# Mutations in an antibody Fv against a myxococcal 2Fe-2S ferredoxin

The target is a 2Fe-2S ferredoxin from Myxococcia, possibly one domain of a larger protein. Its binding site consists mostly of loops, with a few residues from strands.

Target sequence: MQCCVGTGGFMSWQRIEMAKEGENAAPGPPLAPGEKRAVRVGDQELLVLRLGDEYFAVSNRCTHAAWPLTNEPVDGMEIVCTLHGARFDVRDGCPTGGPASKPLASYPIELRDEQLYVRF

Starting Fv: VH: QVQLVQSGAEVKKPGSSVKVSCKASGGTFSNRRYHWVRQAPGQGLEWMGGILPHIDKIDYNQRFKGRVTITADESTSTAYMELSSLRSEDTAVYYCARLDLSDDDDTSEDYWGQGTLVTVSS VL: DIVMTQTPLSLSVTPGQPASISCRSSQSLEYEGIGSLLHWYLQKPGQSPQLLIYFASNRASGVPDRFSGSGSGTDFTLKISRVEAEDVGVYYCMQETRSTVTFGQGTKLEIK

Predicted starting complex, target first:
Amino acid sequence: MQCCVGTGGFMSWQRIEMAKEGENAAPGPPLAPGEKRAVRVGDQELLVLRLGDEYFAVSNRCTHAAWPLTNEPVDGMEIVCTLHGARFDVRDGCPTGGPASKPLASYPIELRDEQLYVRF
Amino acid sequence: QVQLVQSGAEVKKPGSSVKVSCKASGGTFSNRRYHWVRQAPGQGLEWMGGILPHIDKIDYNQRFKGRVTITADESTSTAYMELSSLRSEDTAVYYCARLDLSDDDDTSEDYWGQGTLVTVSS
Amino acid sequence: DIVMTQTPLSLSVTPGQPASISCRSSQSLEYEGIGSLLHWYLQKPGQSPQLLIYFASNRASGVPDRFSGSGSGTDFTLKISRVEAEDVGVYYCMQETRSTVTFGQGTKLEIK
Repeated sequence: MQCCVGTGGFMSWQRIEMAKEGENAAPGPPLAPGEKRAVRVGDQELLVLRLGDEYFAVSNRCTHAAWPLTNEPVDGMEIVCTLHGARFDVRDGCPTGGPASKPLASYPIELRDEQLYVRF
Repeated sequence: QVQLVQSGAEVKKPGSSVKVSCKASGGTFSNRRYHWVRQAPGQGLEWMGGILPHIDKIDYNQRFKGRVTITADESTSTAYMELSSLRSEDTAVYYCARLDLSDDDDTSEDYWGQGTLVTVSS
Repeated sequence: DIVMTQTPLSLSVTPGQPASISCRSSQSLEYEGIGSLLHWYLQKPGQSPQLLIYFASNRASGVPDRFSGSGSGTDFTLKISRVEAEDVGVYYCMQETRSTVTFGQGTKLEIK
């Protein structure tokens, strides 16, 4: 059976509150190109990524050993957990290599008026 | 089942170098971390370093900084450890290992090579 | 670097009696949402090490339930409720809390 993203019902869009960066935030779209950031939305720990001008939201925890993905490298469209080498496509959370067999939870994300919204 | 097969025993003179190989067979090589662990006669286990080959991430025990080089060749499914400026206290059995663990039964690994005895003597 | 200290370094046990081995780390091995990145290995005479306990308290496949692990933070314990002859060897605790690995000094278990 192929990896499936997004099982179960999504309720509503929620605004992502970006963490303060010490100084005033720069104007324009959130995150620099290539940047990712762990955020908490409700009780969910998410990794939000900007790749090019597209945004992605996945669970911030590797499904192999629950290692946080916050500071882990991105290779193309994949996040790589360096604890044990699991790889996931950020577009749908599907494992693409390494020891993990379960997908990251993946969530729709939209940019609206220079703010990010995620749907659970 | 994954097997890690190491190169054979070596006898070396002080000041020289040794390169031990570790070939993975019966499974995948990519996206796995390979550790090097040594054990001097009658002594405990000492981690030397490790490599995650597909992203070429290498971590060294600082005790060996400058003397150990860890590499991998994905095309031959082989990891290598080279130790230079050998001393008599480097006499040991050198192991490669895959030790990555998960609560997912199918993805936990506890694989050790057979060990390679390196003897450093005049 | 994280230092791992085992006590005792040697243990002589009558068959059928319990054994307990302590492992202390110089830094916490706790990671939120994961637990403890602390594992126990047994090296039987003439063999490569083999996994006994992972994440402080989970028994590896095929390990008898007389083995148990406990602890958190910096203090961990391996217990054998009834030692058997095949339990002879050297027990190591091991941490992997980022990109480094540290073994304890080992605890040699012998039957008396």

Binder residues carry the prefix HC or LC for the heavy or light chain, and residues without a prefix belong to the target. Numbering is sequential along each chain and follows no antibody scheme. All structures are predicted, and every outcome comes from scoring those models rather than from experiment.

The site includes the target stretches R61 to P68, V80 to R87 and T96 to P99. Each round mutates the working design, meaning the best variant so far, and is compared with it.

## Round 1: HC N31H and HC L101N

HC N31H with HC L101N leaves the score about where it was. In CDR-H1, the asparagine lies against G97 and G98, whereas the histidine meets R87 and G97. HC 101, in CDR-H3, only grazes the target in either form. The hydrogen bond from HC R33 to the L83 backbone disappears without evident cost. Neither mutation is kept.

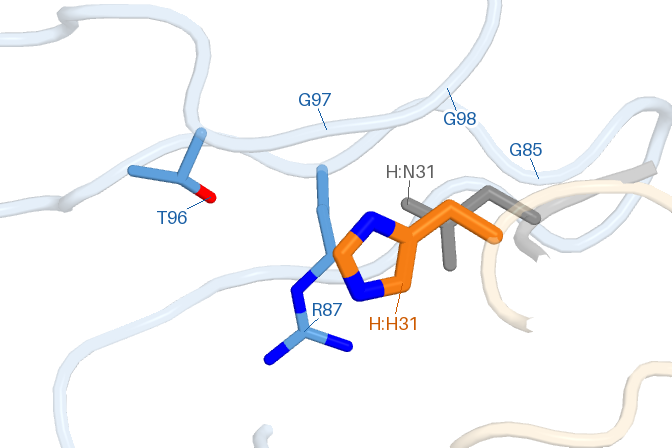
HC N31H is shown near target R87, G97 and G98, with the old side chain gray, the new one orange and target residues blue. Only one of the repeated predictions is pictured each time, with dashes for its possible hydrogen bonds; only those that persist from model to model count as bonds in the text.

## Round 2: HC D103L and HC D104E

The CDR-H3 pair HC D103L and HC D104E scores level with the working design and is set aside. Leucine brushes H64 as aspartate did, while the longer glutamate adds faint contacts with T63 and K102 to one with S101. Both positions seem too peripheral for these changes to matter.

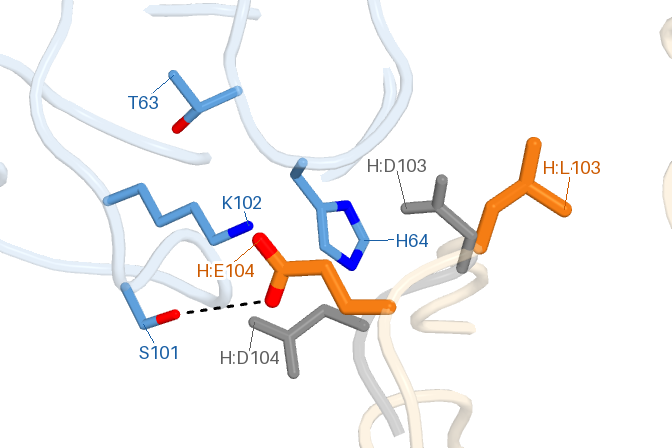
HC D103L and HC D104E are shown with target T63, H64, S101 and K102.

## Round 3: HC R33I and LC E32D

Combining HC R33I with LC E32D gives a far inferior score, and both are dropped. In the working design, HC R33 in CDR-H1 hydrogen-bonds to the L83 backbone, and the backbone of LC E32 in CDR-L1 bonds to R61. The variant cannot be placed reliably on the target. Replacing a long, polar arginine with a branched hydrocarbon is the more drastic change and the likelier cause, though it is not tested alone.

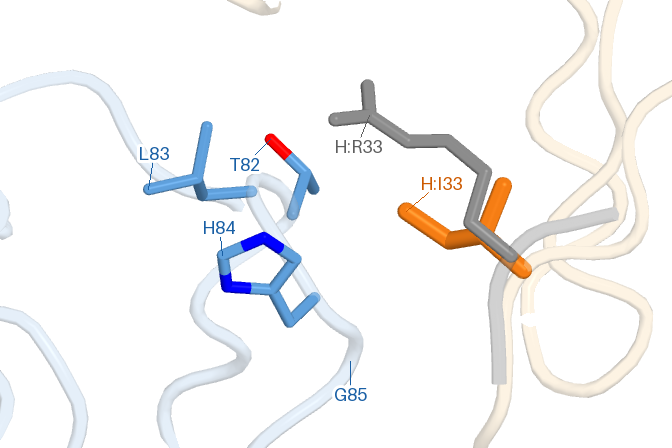
HC R33I is shown beside target T82, L83, H84 and G85.

## Round 4: HC L52R and LC R98F

With HC L52R and LC R98F, the variant is far inferior by the score and is discarded. The CDR-H2 leucine rests on T82 and G85, and the CDR-L3 arginine on W67. No dependable pose emerges for their replacements. A long, charged side chain may fit poorly against T82 and G85, but the phenylalanine could also be responsible.

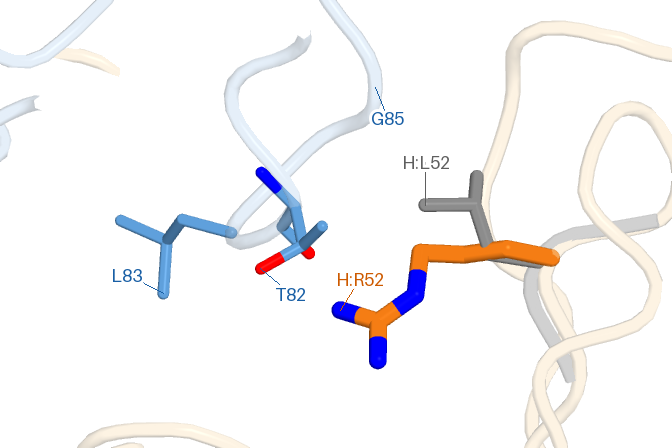
HC L52R is shown near target T82, L83 and G85, with the variant laid onto the earlier design's pose.

## Round 5: HC R32Y and HC H54S

HC R32Y and HC H54S together are far superior by the score, and both enter the working design. Tyrosine covers G98 and P99 as arginine did, and its flat ring plausibly suits this glycine-proline surface better. In CDR-H2, serine gives up the histidine's packing against G85 and R87 but retains a hydrogen bond to R87, perhaps with less crowding. The gain cannot be assigned to either mutation alone.

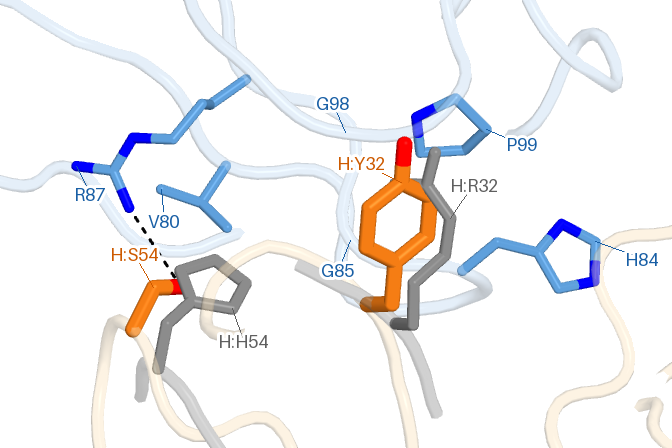
HC R32Y and HC H54S are shown with target G85, R87, G98 and P99.

## Round 6: HC Y32Q and HC S102Y

The score ranks HC Y32Q with HC S102Y as inferior, so the working design stands. Glutamine only skims H84, G98 and P99. The new CDR-H3 tyrosine preserves the serine's contacts with H64 and adds a hydrogen bond through its own backbone, while HC D100 and HC D104 also gain bonds. The lost ring at HC 32 may outweigh these additions.

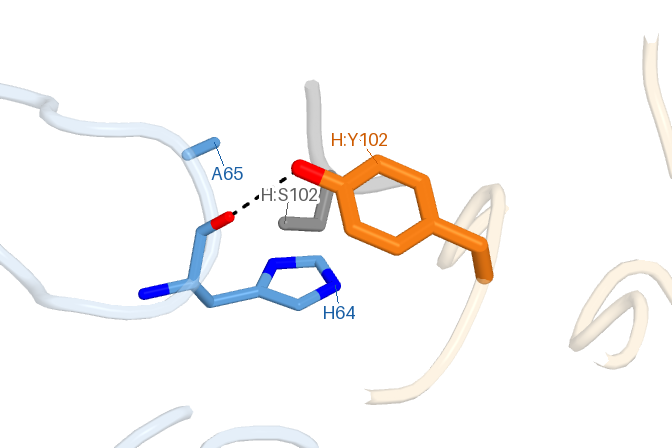
HC S102Y is shown near target H64 and A65, with the old binder laid onto the new pose.

## Round 7: LC Y31H and LC I34V

LC Y31H and LC I34V, both in CDR-L1, prove superior by the score and are carried forward. Histidine stays against W67 but lacks the tyrosine's contact with P68. Valine, like isoleucine, sits on A66 and W67. Elsewhere, LC R98 gains packing against E72 and L83, suggesting that smaller side chains let the light chain settle differently around W67.

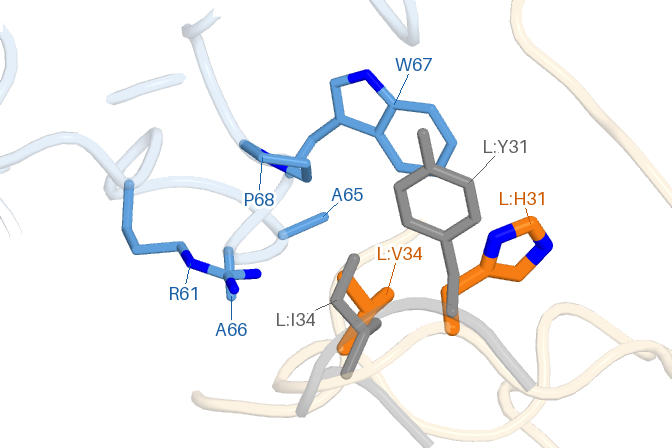
LC Y31H and LC I34V are shown with target A66, W67 and P68.

## Round 8: HC Y32W and HC S54R

Introducing HC Y32W and HC S54R makes the design far inferior by the score, and neither is retained. Beforehand, the tyrosine lies on G98 and P99 and bonds to the G98 backbone, while the serine bonds to R87. The variant's placement is too uncertain to yield contacts. Repulsion between the new arginine and R87 is a reasonable explanation, as is the bulk of tryptophan.

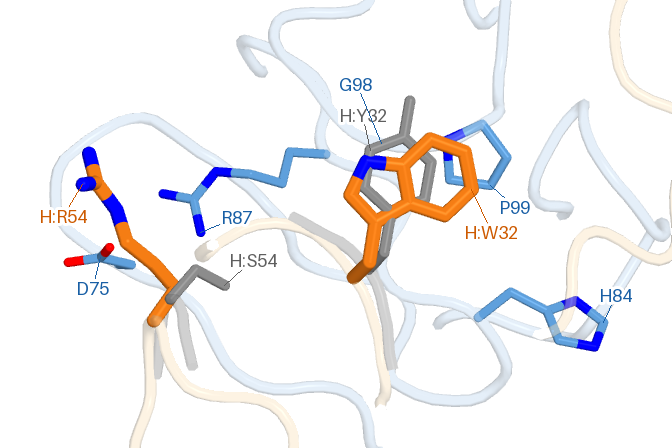
HC Y32W and HC S54R are shown with target D75, R87, G98 and P99.

## Round 9: LC R98P

On its own, LC R98P is superior by the score and joins the working design. Arginine contacts W67, E72 and L83, with a salt bridge to E72 and a hydrogen bond to the N71 backbone. Proline forfeits those polar links and nestles against W67, T82 and L83, while LC L37 and LC E96 also come to rest on L83. Compact packing around this target leucine appears to be worth more than the salt bridge.

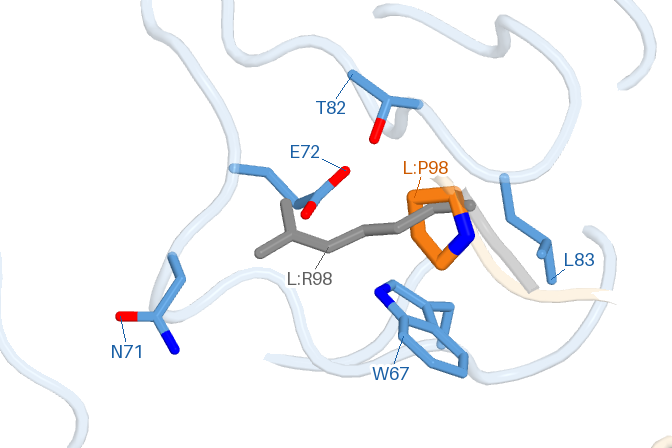
LC R98P is shown among target W67, N71, E72, T82 and L83.

## Round 10: HC Y32Q and LC E32Q

Pairing HC Y32Q with LC E32Q yields an inferior score, and the pair is rejected. The LC 32 backbone still bonds to R61, but glutamine at HC 32 again makes only glancing contact with G98 and P99. HC S102 also loses its hold on H64. The parallel with round 6 points toward the missing tyrosine, although neither round isolates it.

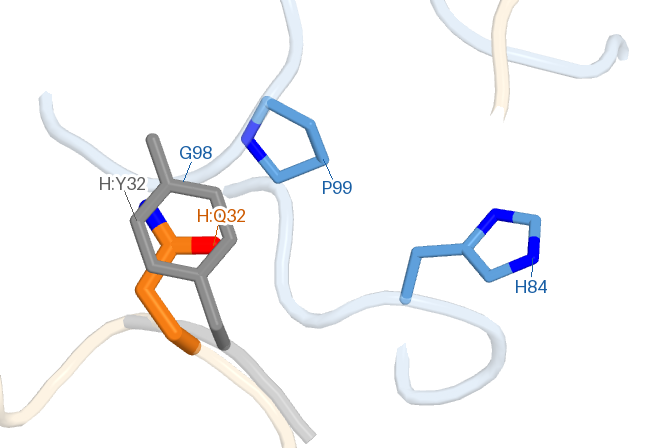
HC Y32Q is shown beside target H84, G98 and P99.

## Round 11: HC D100T and LC P98M

By the score, HC D100T with LC P98M is far inferior, leaving the working design unchanged. In CDR-H3, threonine packs against H84 and P99, where aspartate only grazed H64 and H84. Methionine retains W67 and L83 but trades T82 for E72. Meanwhile, L83 loses its packing with LC L37 and LC E96 and its bond to HC R33. This reverses the packing gained in round 9, which implicates the loss of proline without clearing the threonine.

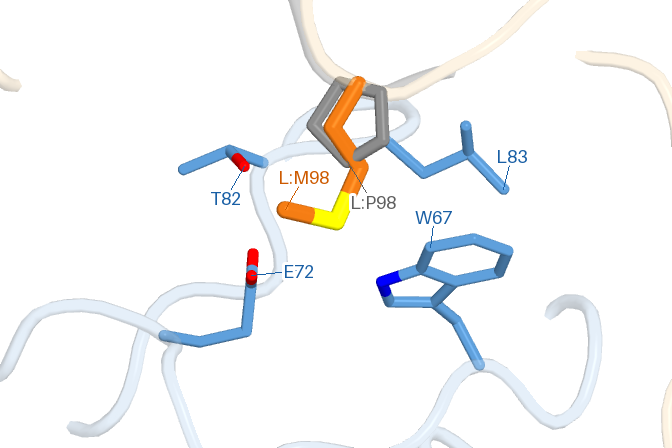
LC P98M is shown with target W67, E72, T82 and L83.

## Round 12: HC L52Y and HC K57S

The CDR-H2 mutations HC L52Y and HC K57S are far inferior by the score and are not adopted. Tyrosine leaves T82, spreads over V80, G85 and R87, and bonds to the G85 backbone. Serine lacks the lysine's contact with T82, and HC R33 shifts its hydrogen bond from the backbone of L83 to that of T82. Uncovering T82 may cost more than the new contacts return.

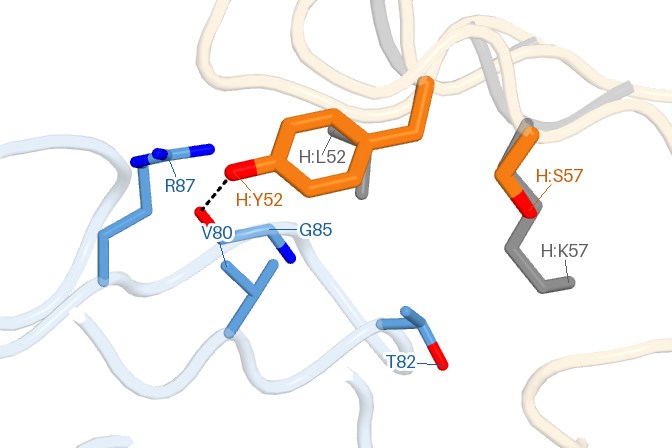
HC L52Y and HC K57S are shown with target V80, T82, G85 and R87.

## Round 13: HC L101F and LC V34I

HC L101F with LC V34I makes little difference to the score, so neither is kept. Where leucine made only faint contacts, phenylalanine lies against H84, and its backbone bonds to H64 and H84. These additions bring no evident benefit. Isoleucine covers A66 and W67 as valine does, hinting that LC Y31H mattered more in round 7, unless the present mutations offset each other.

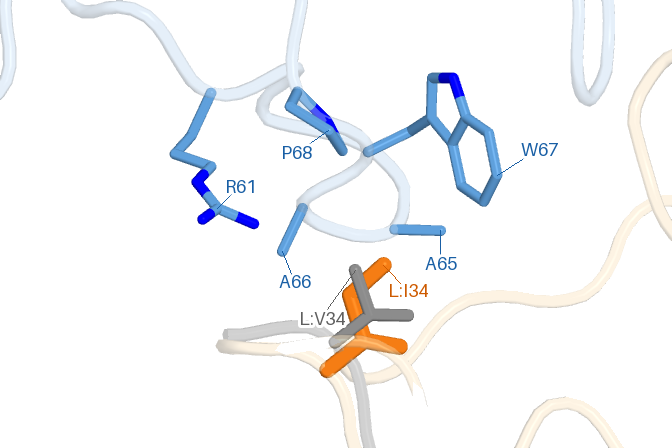
LC V34I is shown near target A66, W67 and P68.

## Round 14: HC N31K

The single mutation HC N31K is about equal by the score and is not carried forward. Lysine keeps the asparagine's contact with G97 and adds packing against R87, but brings two positive charges close together. The effects may cancel, or the position may simply be tolerant, as round 1 also suggests.

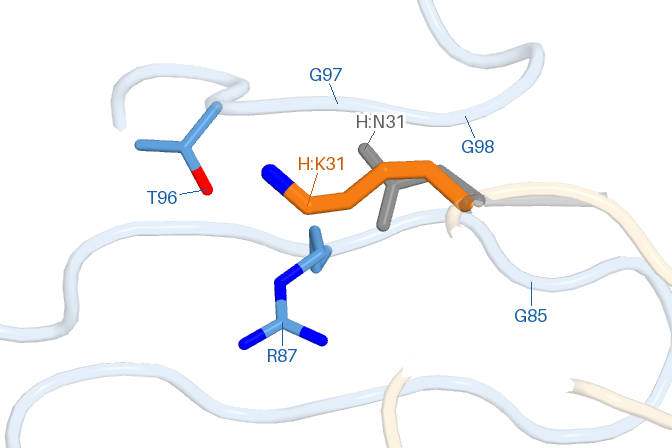
HC N31K is shown with target R87, G97 and G98.

## The resulting design

The best design is the one from round 9, carrying HC R32Y, HC H54S, LC Y31H, LC I34V and LC R98P. It is far superior to the start by the score, and its interface is predicted with confidence.

Final Fv: VH: QVQLVQSGAEVKKPGSSVKVSCKASGGTFSNYRYHWVRQAPGQGLEWMGGILPSIDKIDYNQRFKGRVTITADESTSTAYMELSSLRSEDTAVYYCARLDLSDDDDTSEDYWGQGTLVTVSS VL: DIVMTQTPLSLSVTPGQPASISCRSSQSLEHEGVGSLLHWYLQKPGQSPQLLIYFASNRASGVPDRFSGSGSGTDFTLKISRVEAEDVGVYYCMQETPSTVTFGQGTKLEIK

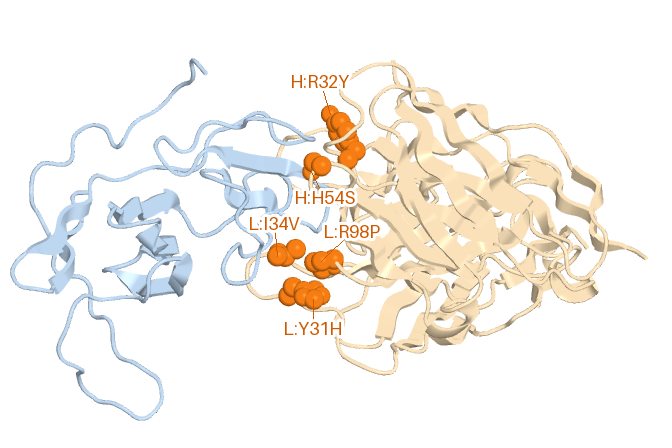
The whole final complex is shown with the target pale blue, the binder pale orange and the side chains that differ from the start as orange spheres.

## What the predictions favor

On the heavy chain, the predictions favor tyrosine at HC 32 over G98 and P99, and a small hydrogen-bonding residue at HC 54 beside R87. They also support keeping HC R33 against L83 and H84, HC L52 and HC K57 on T82, and HC S102 at H64. On the light chain, they favor histidine at LC 31 and valine or isoleucine at LC 34 around W67. Proline at LC 98, the only gain traced to a single mutation, joins LC L37 and LC E96 around L83.

HC 31, 101, 103 and 104 tolerate the changes tried. The mutations to avoid, with the caution that each was tested in a pair, are glutamine or tryptophan at HC 32, isoleucine at HC 33, arginine or tyrosine at HC 52, arginine at HC 54, and methionine or phenylalanine at LC 98. Overall, predicted binding seems to depend more on side chains sized to fit this surface than on extra hydrogen bonds or salt bridges.